# Side-chain requirements of a minibinder against a DUF2384 domain

The surface covered by the binder was a largely helical face of a DUF2384 domain-containing protein from Deferribacterales, where exposed aliphatic and aromatic side chains lay among charged ones.

The target sequence was: MLANREEFLPEHIDPKKLNHVALKSFFNICEKWGIKSYKDQMTLLGLTSKSTFYEWKKNLQGNLSKDTLERISYILGIYKALQILLPYSANEWIKTKNPIFDDRTPLEIMLKGRVADLYIIKRYLDAERGSLYD

The starting minibinder, 79 residues long, was: DLIEIVELLKAVVKYQGIPSSIARFLLIALNILLFALEDDDDDDDDDDDDVEDLFELVNQLFRKFAKNNPKAIEEFLRQ

Here is the predicted structure of the unmutated complex.
Amino acid sequence: MLANREEFLPEHIDPKKLNHVALKSFFNICEKWGIKSYKDQMTLLGLTSKSTFYEWKKNLQGNLSKDTLERISYILGIYKALQILLPYSANEWIKTKNPIFDDRTPLEIMLKGRVADLYIIKRYLDAERGSLYD
Amino acid sequence: DLIEIVELLKAVVKYQGIPSSIARFLLIALNILLFALEDDDDDDDDDDDDVEDLFELVNQLFRKFAKNNPKAIEEFLRQ
């Protein structure tokens, strides 16, 4: 009987490579969005340990939980949707108060610290992409 | 090709209602892989090796998903 995906992965598949690509992509997006605060970056990753955060940032490697990987996946989706919808104003959009979000910025919503908050922004942007095409 | 796999998995998850843990992780890995394939700001050839290894992880996870959910995939493909 096959077990979960990690226990029975072939030796040449290394989950560390997924974690490396995820962290590299996350920090690149933070750079592009101008999110420089370590506290904000930790919140987006779902991290509470400052030492773990700096180890991950220094090494672009770490043992990412499924929760952190899911958070990164939503952030990648948000970035990709913004590049399609707002190729020249994505940074302003996430930092501008928006009536749809009760006059809060999308970044404020993302920084509430819950995975569901990231999903709300992603779902909204995916719906906007659907009206644009598909 | 990878886009089609993502759309298939999204449809299977929607059709079944509650995704298996394998399907959820596979969707996460696929989103990261697709992002990495579209990002060519990095000139490092080692990124190609990392992307190739990630593609193999996705293939292995998809084989496990298909093994565990054969009827759901067959029904989706028939519709």

Binder helix 2 laid Phe25, Ile28, Ile32 and Phe35 across this face, flanked by an acidic loop and helix 3. All structures and statements about binding come from predictions of the interface, and none was tested experimentally. Each variant was made from, and compared with, the best design so far, termed the template. Residues belong to the binder unless assigned to the target.

## 1. p.Ser21Ala

The replacement p.Ser21Ala weakened predicted binding. Ser21, in helix 2, had only grazed target Arg5, yet without its hydroxyl the binder could not be placed reliably. So marginal a contact did not explain the loss.

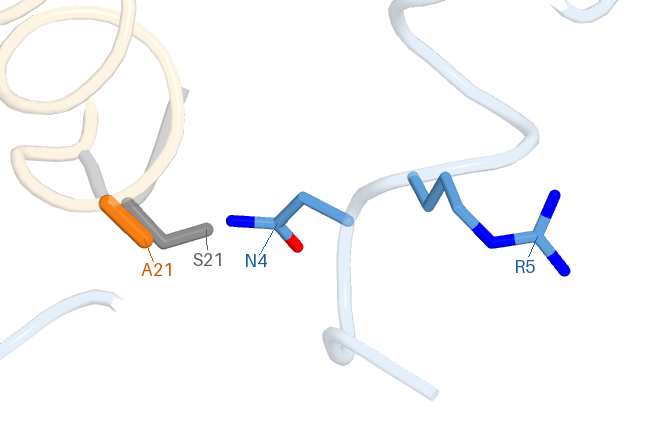
The site of p.Ser21Ala, with the old side chain in gray, the new in orange and target Asn4 and Arg5 in blue. Here and below, any dashes link polar atoms that lie close in one sampled model; only those that persist from model to model count as bonds in the text.

## 2. p.Ser20Asp/p.Phe25Glu

With p.Ser20Asp/p.Phe25Glu, predicted binding was essentially unchanged, and the template was kept. Position 20 made no lasting contact in either form. Phe25 had rested on target Leu18 and Leu69; in a different binding orientation, Glu25 formed a salt bridge with target Lys66 but approached the like-charged target Glu6. Gains and losses may have cancelled.

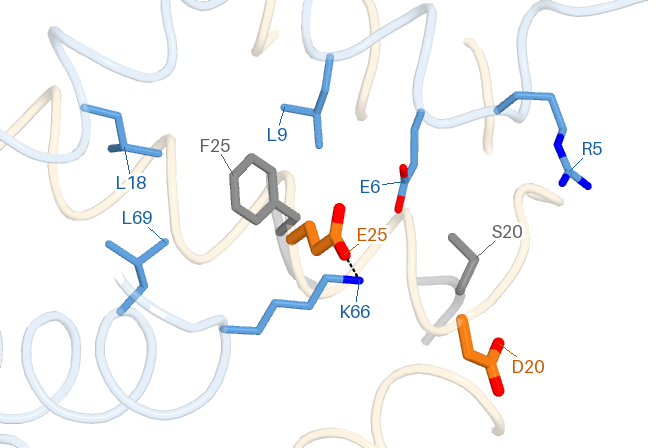
The replacements p.Ser20Asp/p.Phe25Glu, with target Glu6, Leu18, Lys66 and Leu69.

## 3. p.Leu57Asp

Predicted binding became much stronger with p.Leu57Asp, which entered the template. Like the leucine, Asp57 in helix 3 lay against target Ile13, but it added a hydrogen bond to the backbone of target Asp14 and a salt bridge to target Lys17. A short carboxylate apparently suited this polar edge. The binder also shifted, bringing Ile18 onto target Phe8 and pairing Lys10 with target Asp134.

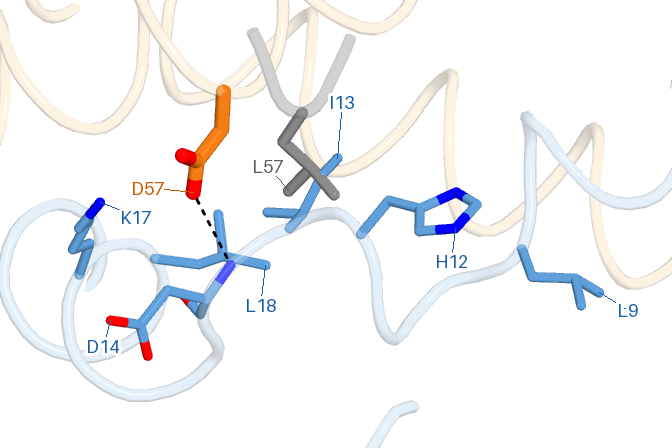
The site of p.Leu57Asp, with target Ile13, Asp14 and Lys17.

## 4. p.Glu38Val/p.Asp48Glu

The pair p.Glu38Val/p.Asp48Glu made predicted binding much weaker. Glu38 in helix 2 and Asp48 in the loop had formed salt bridges with target Lys80 and Lys24, respectively. Valine cannot make such a bridge, but no dependable complex emerged, and either replacement could have been responsible.

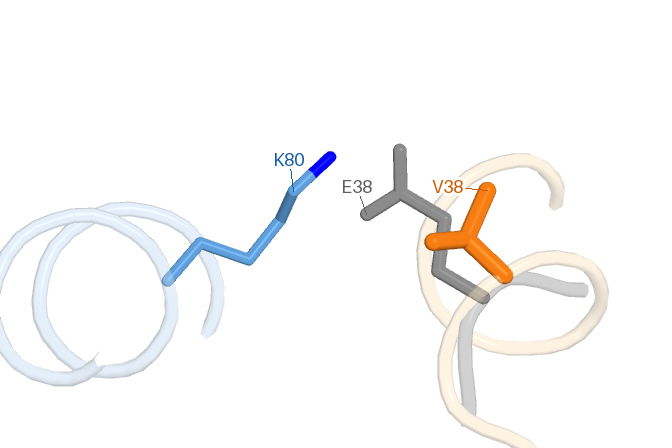
The replacement p.Glu38Val, with target Lys80.

## 5. p.Ile32Leu/p.Asp48Glu

Predicted binding was also far weaker for p.Ile32Leu/p.Asp48Glu. Ile32 had nestled among target Leu18, Val21, Ala22, Ser73 and Leu76, whereas the variant's placement was uncertain. Leucine's different branching may have fitted poorly, although p.Asp48Glu, shared with variant 4, could equally have caused both losses.

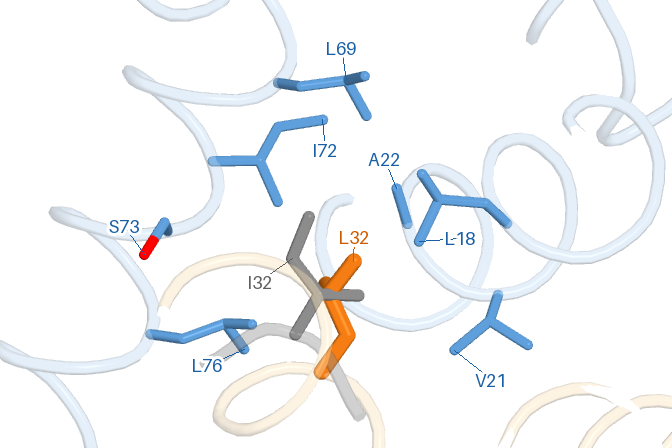
The site of p.Ile32Leu, with target Leu18, Val21, Ala22, Ser73 and Leu76.

## 6. p.Asp57Trp

Introducing p.Asp57Trp gave weaker predicted binding. In a shifted complex, the indole touched target Ile13 and Leu18 but gave up the aspartate's bonds to target Asp14 and Lys17. Both leucine and tryptophan had now fared worse than aspartate, suggesting that polar pairing mattered more here than hydrophobic bulk.

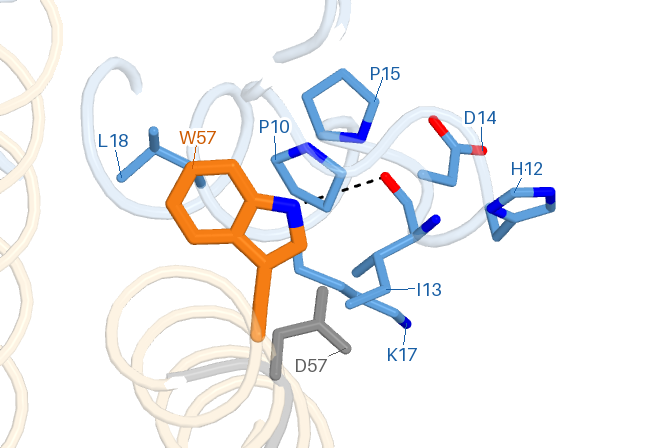
The replacement p.Asp57Trp, with target Ile13, Asp14, Lys17 and Leu18.

## 7. p.Asn68Gln

The replacement p.Asn68Gln sharply weakened predicted binding. Asn68, in helix 3, had hydrogen-bonded to target Glu7, while glutamine merely brushed target Phe8. The extra methylene probably carried the amide out of register with its partner.

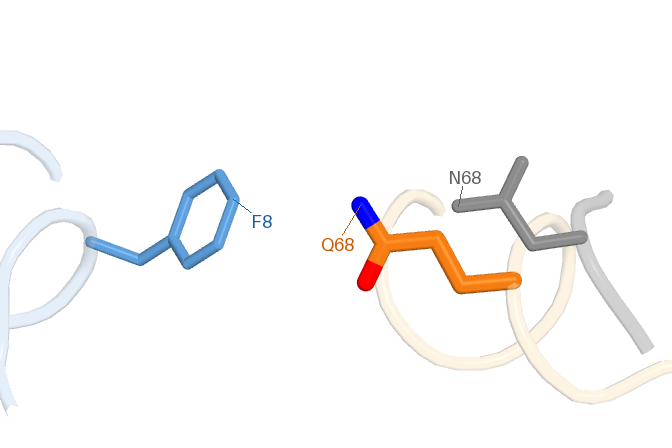
The site of p.Asn68Gln and target Phe8, with the old binder superimposed on the new pose.

## 8. p.Gly17His/p.Asp50Ile

For p.Gly17His/p.Asp50Ile, predicted binding was weaker than the template's. The backbone of loop residue Gly17 had hydrogen-bonded to target Arg5; histidine held no contact, perhaps because it restricted the loop's shape. Position 50, in helix 3, moved from target His20 to target Lys17. The two effects could not be separated.

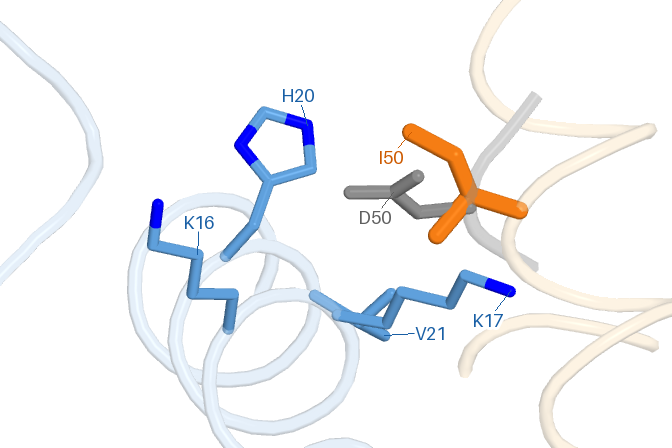
The replacement p.Asp50Ile, with target Lys17 and His20.

## 9. p.Asp50Glu/p.Leu54Met

Combining p.Asp50Glu/p.Leu54Met weakened predicted binding. Position 50 left target His20 for a salt bridge with target Lys17. Leu54 had covered target Lys17, Leu18 and Val21, whereas methionine met target Ile13, Asp14 and Lys17 as the binder shifted. The new charge pair may not have repaid the lost hydrophobic packing.

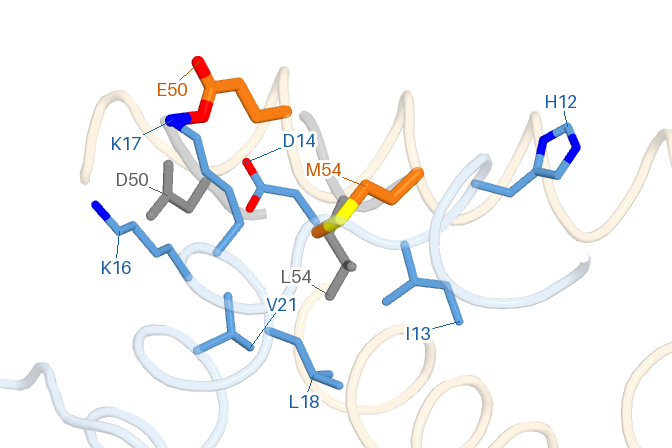
The replacements p.Asp50Glu/p.Leu54Met, with target Ile13, Lys17, Leu18 and Val21.

## 10. p.Arg24Glu/p.Asn31Ser

Much weaker predicted binding followed p.Arg24Glu/p.Asn31Ser, both in helix 2. Arg24 had bridged to target Glu70 despite the nearby positive charge of target Lys66; Glu24 paired with that lysine instead. Position 31 scarcely reached target Ser73 in either form. The original bridge may have been the more valuable, though neither replacement was tested alone.

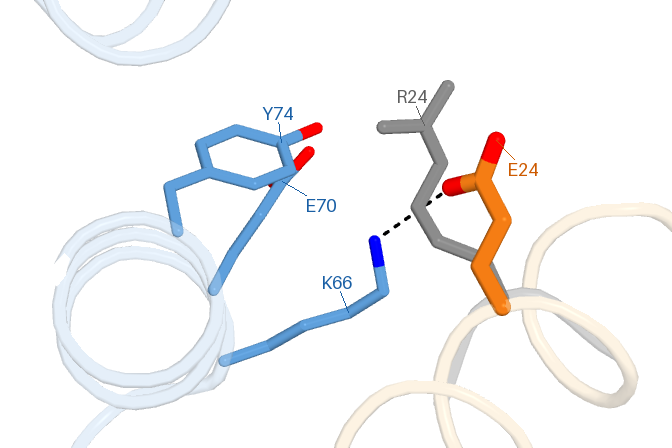
The site of p.Arg24Glu, with target Lys66, Glu70 and Tyr74.

## 11. p.Ile22Thr/p.Phe35Tyr

With p.Ile22Thr/p.Phe35Tyr, predicted binding weakened greatly. Position 22, in helix 2, still met target Phe8, and Tyr35 kept the phenylalanine's contacts with target Ser25, Ile29, Leu76 and Tyr79 while adding a hydrogen bond to target Asn28. These contacts offered no clear explanation, although hydroxyls can be costly to bury, and Asp57 lost its bond to the target backbone.

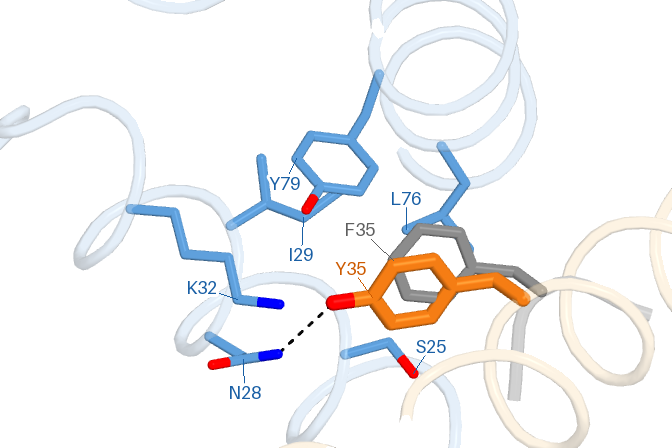
The replacement p.Phe35Tyr, with target Asn28, Ile29, Leu76 and Tyr79.

## 12. p.Gln16Ser/p.Asp50Gly

The pair p.Gln16Ser/p.Asp50Gly strengthened predicted binding, and both were carried forward. Loop position 16 lost a backbone hydrogen bond to target Arg5, and Gly50 only skimmed target His20, on which aspartate had rested. The contacts did not account for the gain. The bridge from Lys10 to target Asp134 also disappeared, as in variants 6 to 11, so it was apparently dispensable.

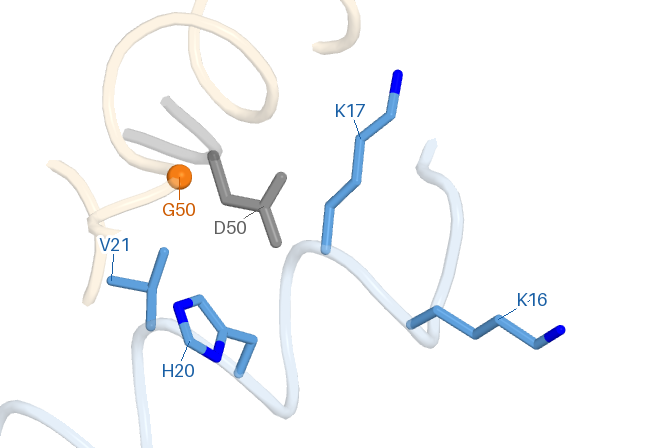
The site of p.Asp50Gly, with target Lys17, His20 and Val21.

## 13. p.Ile28His/p.Asp53Lys

Predicted binding was much weaker with p.Ile28His/p.Asp53Lys. His28 hydrogen-bonded to target Ser73 but abandoned the isoleucine's contact with target Leu69. In helix 3, Asp53 had lain against target Lys17, whereas lysine found no stable partner. Lost hydrophobic contact and repulsion between lysines were both plausible causes.

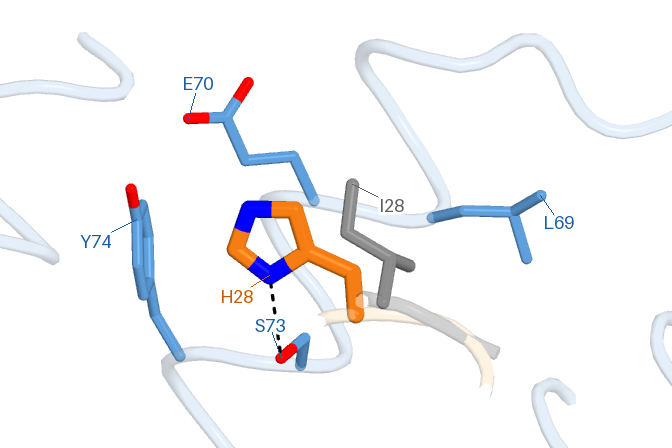
The replacement p.Ile28His, with target Leu69, Glu70, Ser73 and Tyr74.

## 14. p.Phe25Glu/p.Asp43Phe

Stronger predicted binding resulted from p.Phe25Glu/p.Asp43Phe, which became the template. Position 25 stayed on target Pro10 and exchanged contact with target Leu18 for a salt bridge to target Lys66. In the loop, Asp43 had lacked a consistent partner, but Phe43 settled against target Asn28, Ile29, Lys32 and Tyr79, extending the patch covered by Phe35. The neutral result of variant 2 pointed toward Phe43 as the source of the gain, but that variant had a different template and second replacement, so the credit remained shared.

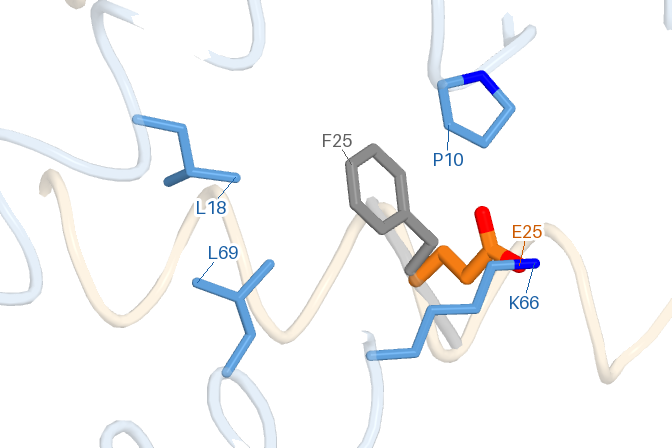
The site of p.Phe25Glu, with target Pro10, Leu18, Lys66 and Leu69.

## 15. p.Asp46Ser/p.Phe65His

The combination p.Asp46Ser/p.Phe65His left predicted binding far weaker. Loop residue Asp46 had only grazed target Lys24, while Phe65 in helix 3 had pressed against target Ala3 and Phe8. Neither new residue held a contact, and the binder shifted, taking Val13 and Ile18 off target Phe8. The more polar histidine may have disrupted this hydrophobic cluster, though its effect was not isolated.

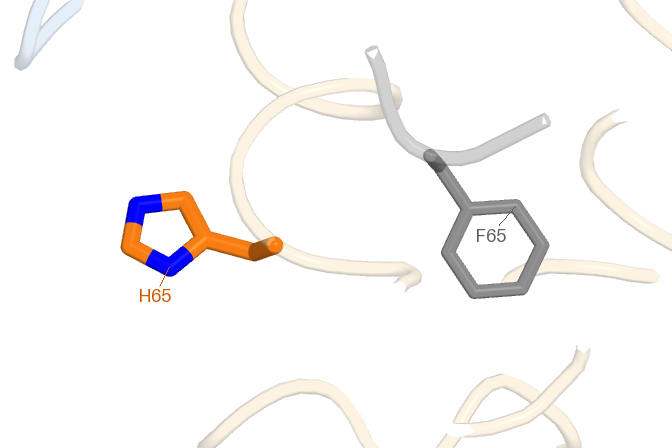
The replacement p.Phe65His, with the old binder superimposed on the new pose and no target residue within drawing range.

## 16. p.Asn31Gln/p.Phe35Tyr

Predicted binding weakened greatly with p.Asn31Gln/p.Phe35Tyr. Asn31 had hydrogen-bonded to target Asp134, and Phe35 had occupied the patch around target Ile29 and Leu76; the variant yielded no trustworthy arrangement. Tyr35 had now accompanied two large losses, suggesting that its hydroxyl was unwelcome, although it was never tried alone.

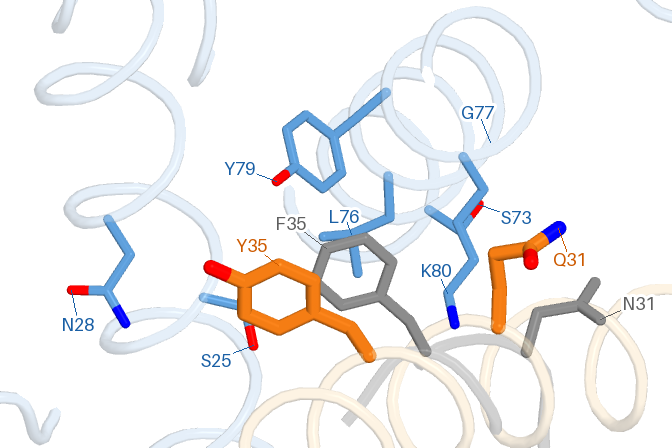
The replacements p.Asn31Gln/p.Phe35Tyr, with target Ser25, Asn28, Ser73, Leu76 and Tyr79.

## The resulting design and the target's preferences

The best design was variant 14, carrying p.Gln16Ser/p.Phe25Glu/p.Asp43Phe/p.Asp50Gly/p.Leu57Asp. Its interface was modelled with confidence, and its predicted binding was much stronger than that of the starting design.

Its sequence was: DLIEIVELLKAVVKYSGIPSSIARELLIALNILLFALEDDDDFDDDDDDGVEDLFEDVNQLFRKFAKNNPKAIEEFLRQ

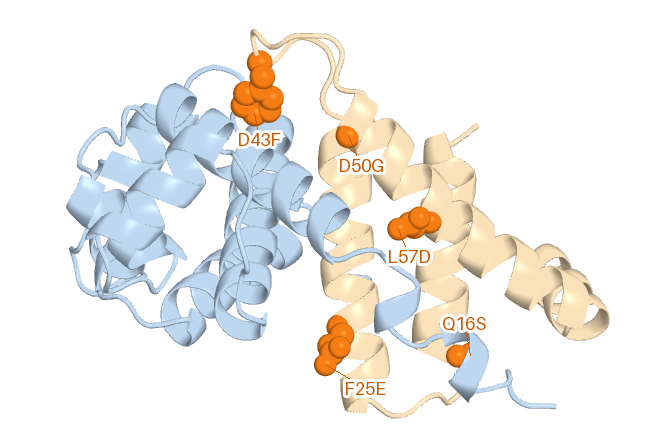
The whole final complex, with the target in pale blue, the binder in pale orange and side chains that differ from the start as orange spheres.

The predictions favored a nonpolar center, with Ile28, Ile32 and Leu54 covering target Leu18, Val21, Leu69 and Leu76. Aromatic rings flanked it: Phe35 and Phe43 lay on target Ile29 and Tyr79, and Phe65 joined aliphatic residues around target Phe8.

At the rim, they favored well-matched polar groups. Single replacements supported aspartate at 57, for target Asp14 and Lys17, asparagine at 68, for target Glu7, and, for unclear reasons, serine at 21. Less direct evidence supported Arg24, Glu25 and Glu38 opposite target Glu70, Lys66 and Lys80, respectively.

The predictions disfavored hydrophobic residues at 57, a longer amide at 68, and variants that reversed the charge at 24 or 53 or placed more polar side chains at 22, 28, 35 or 65. An added hydrogen bond or salt bridge did not by itself ensure stronger predicted binding; the largest gain came where both were added and the residue's existing packing was preserved.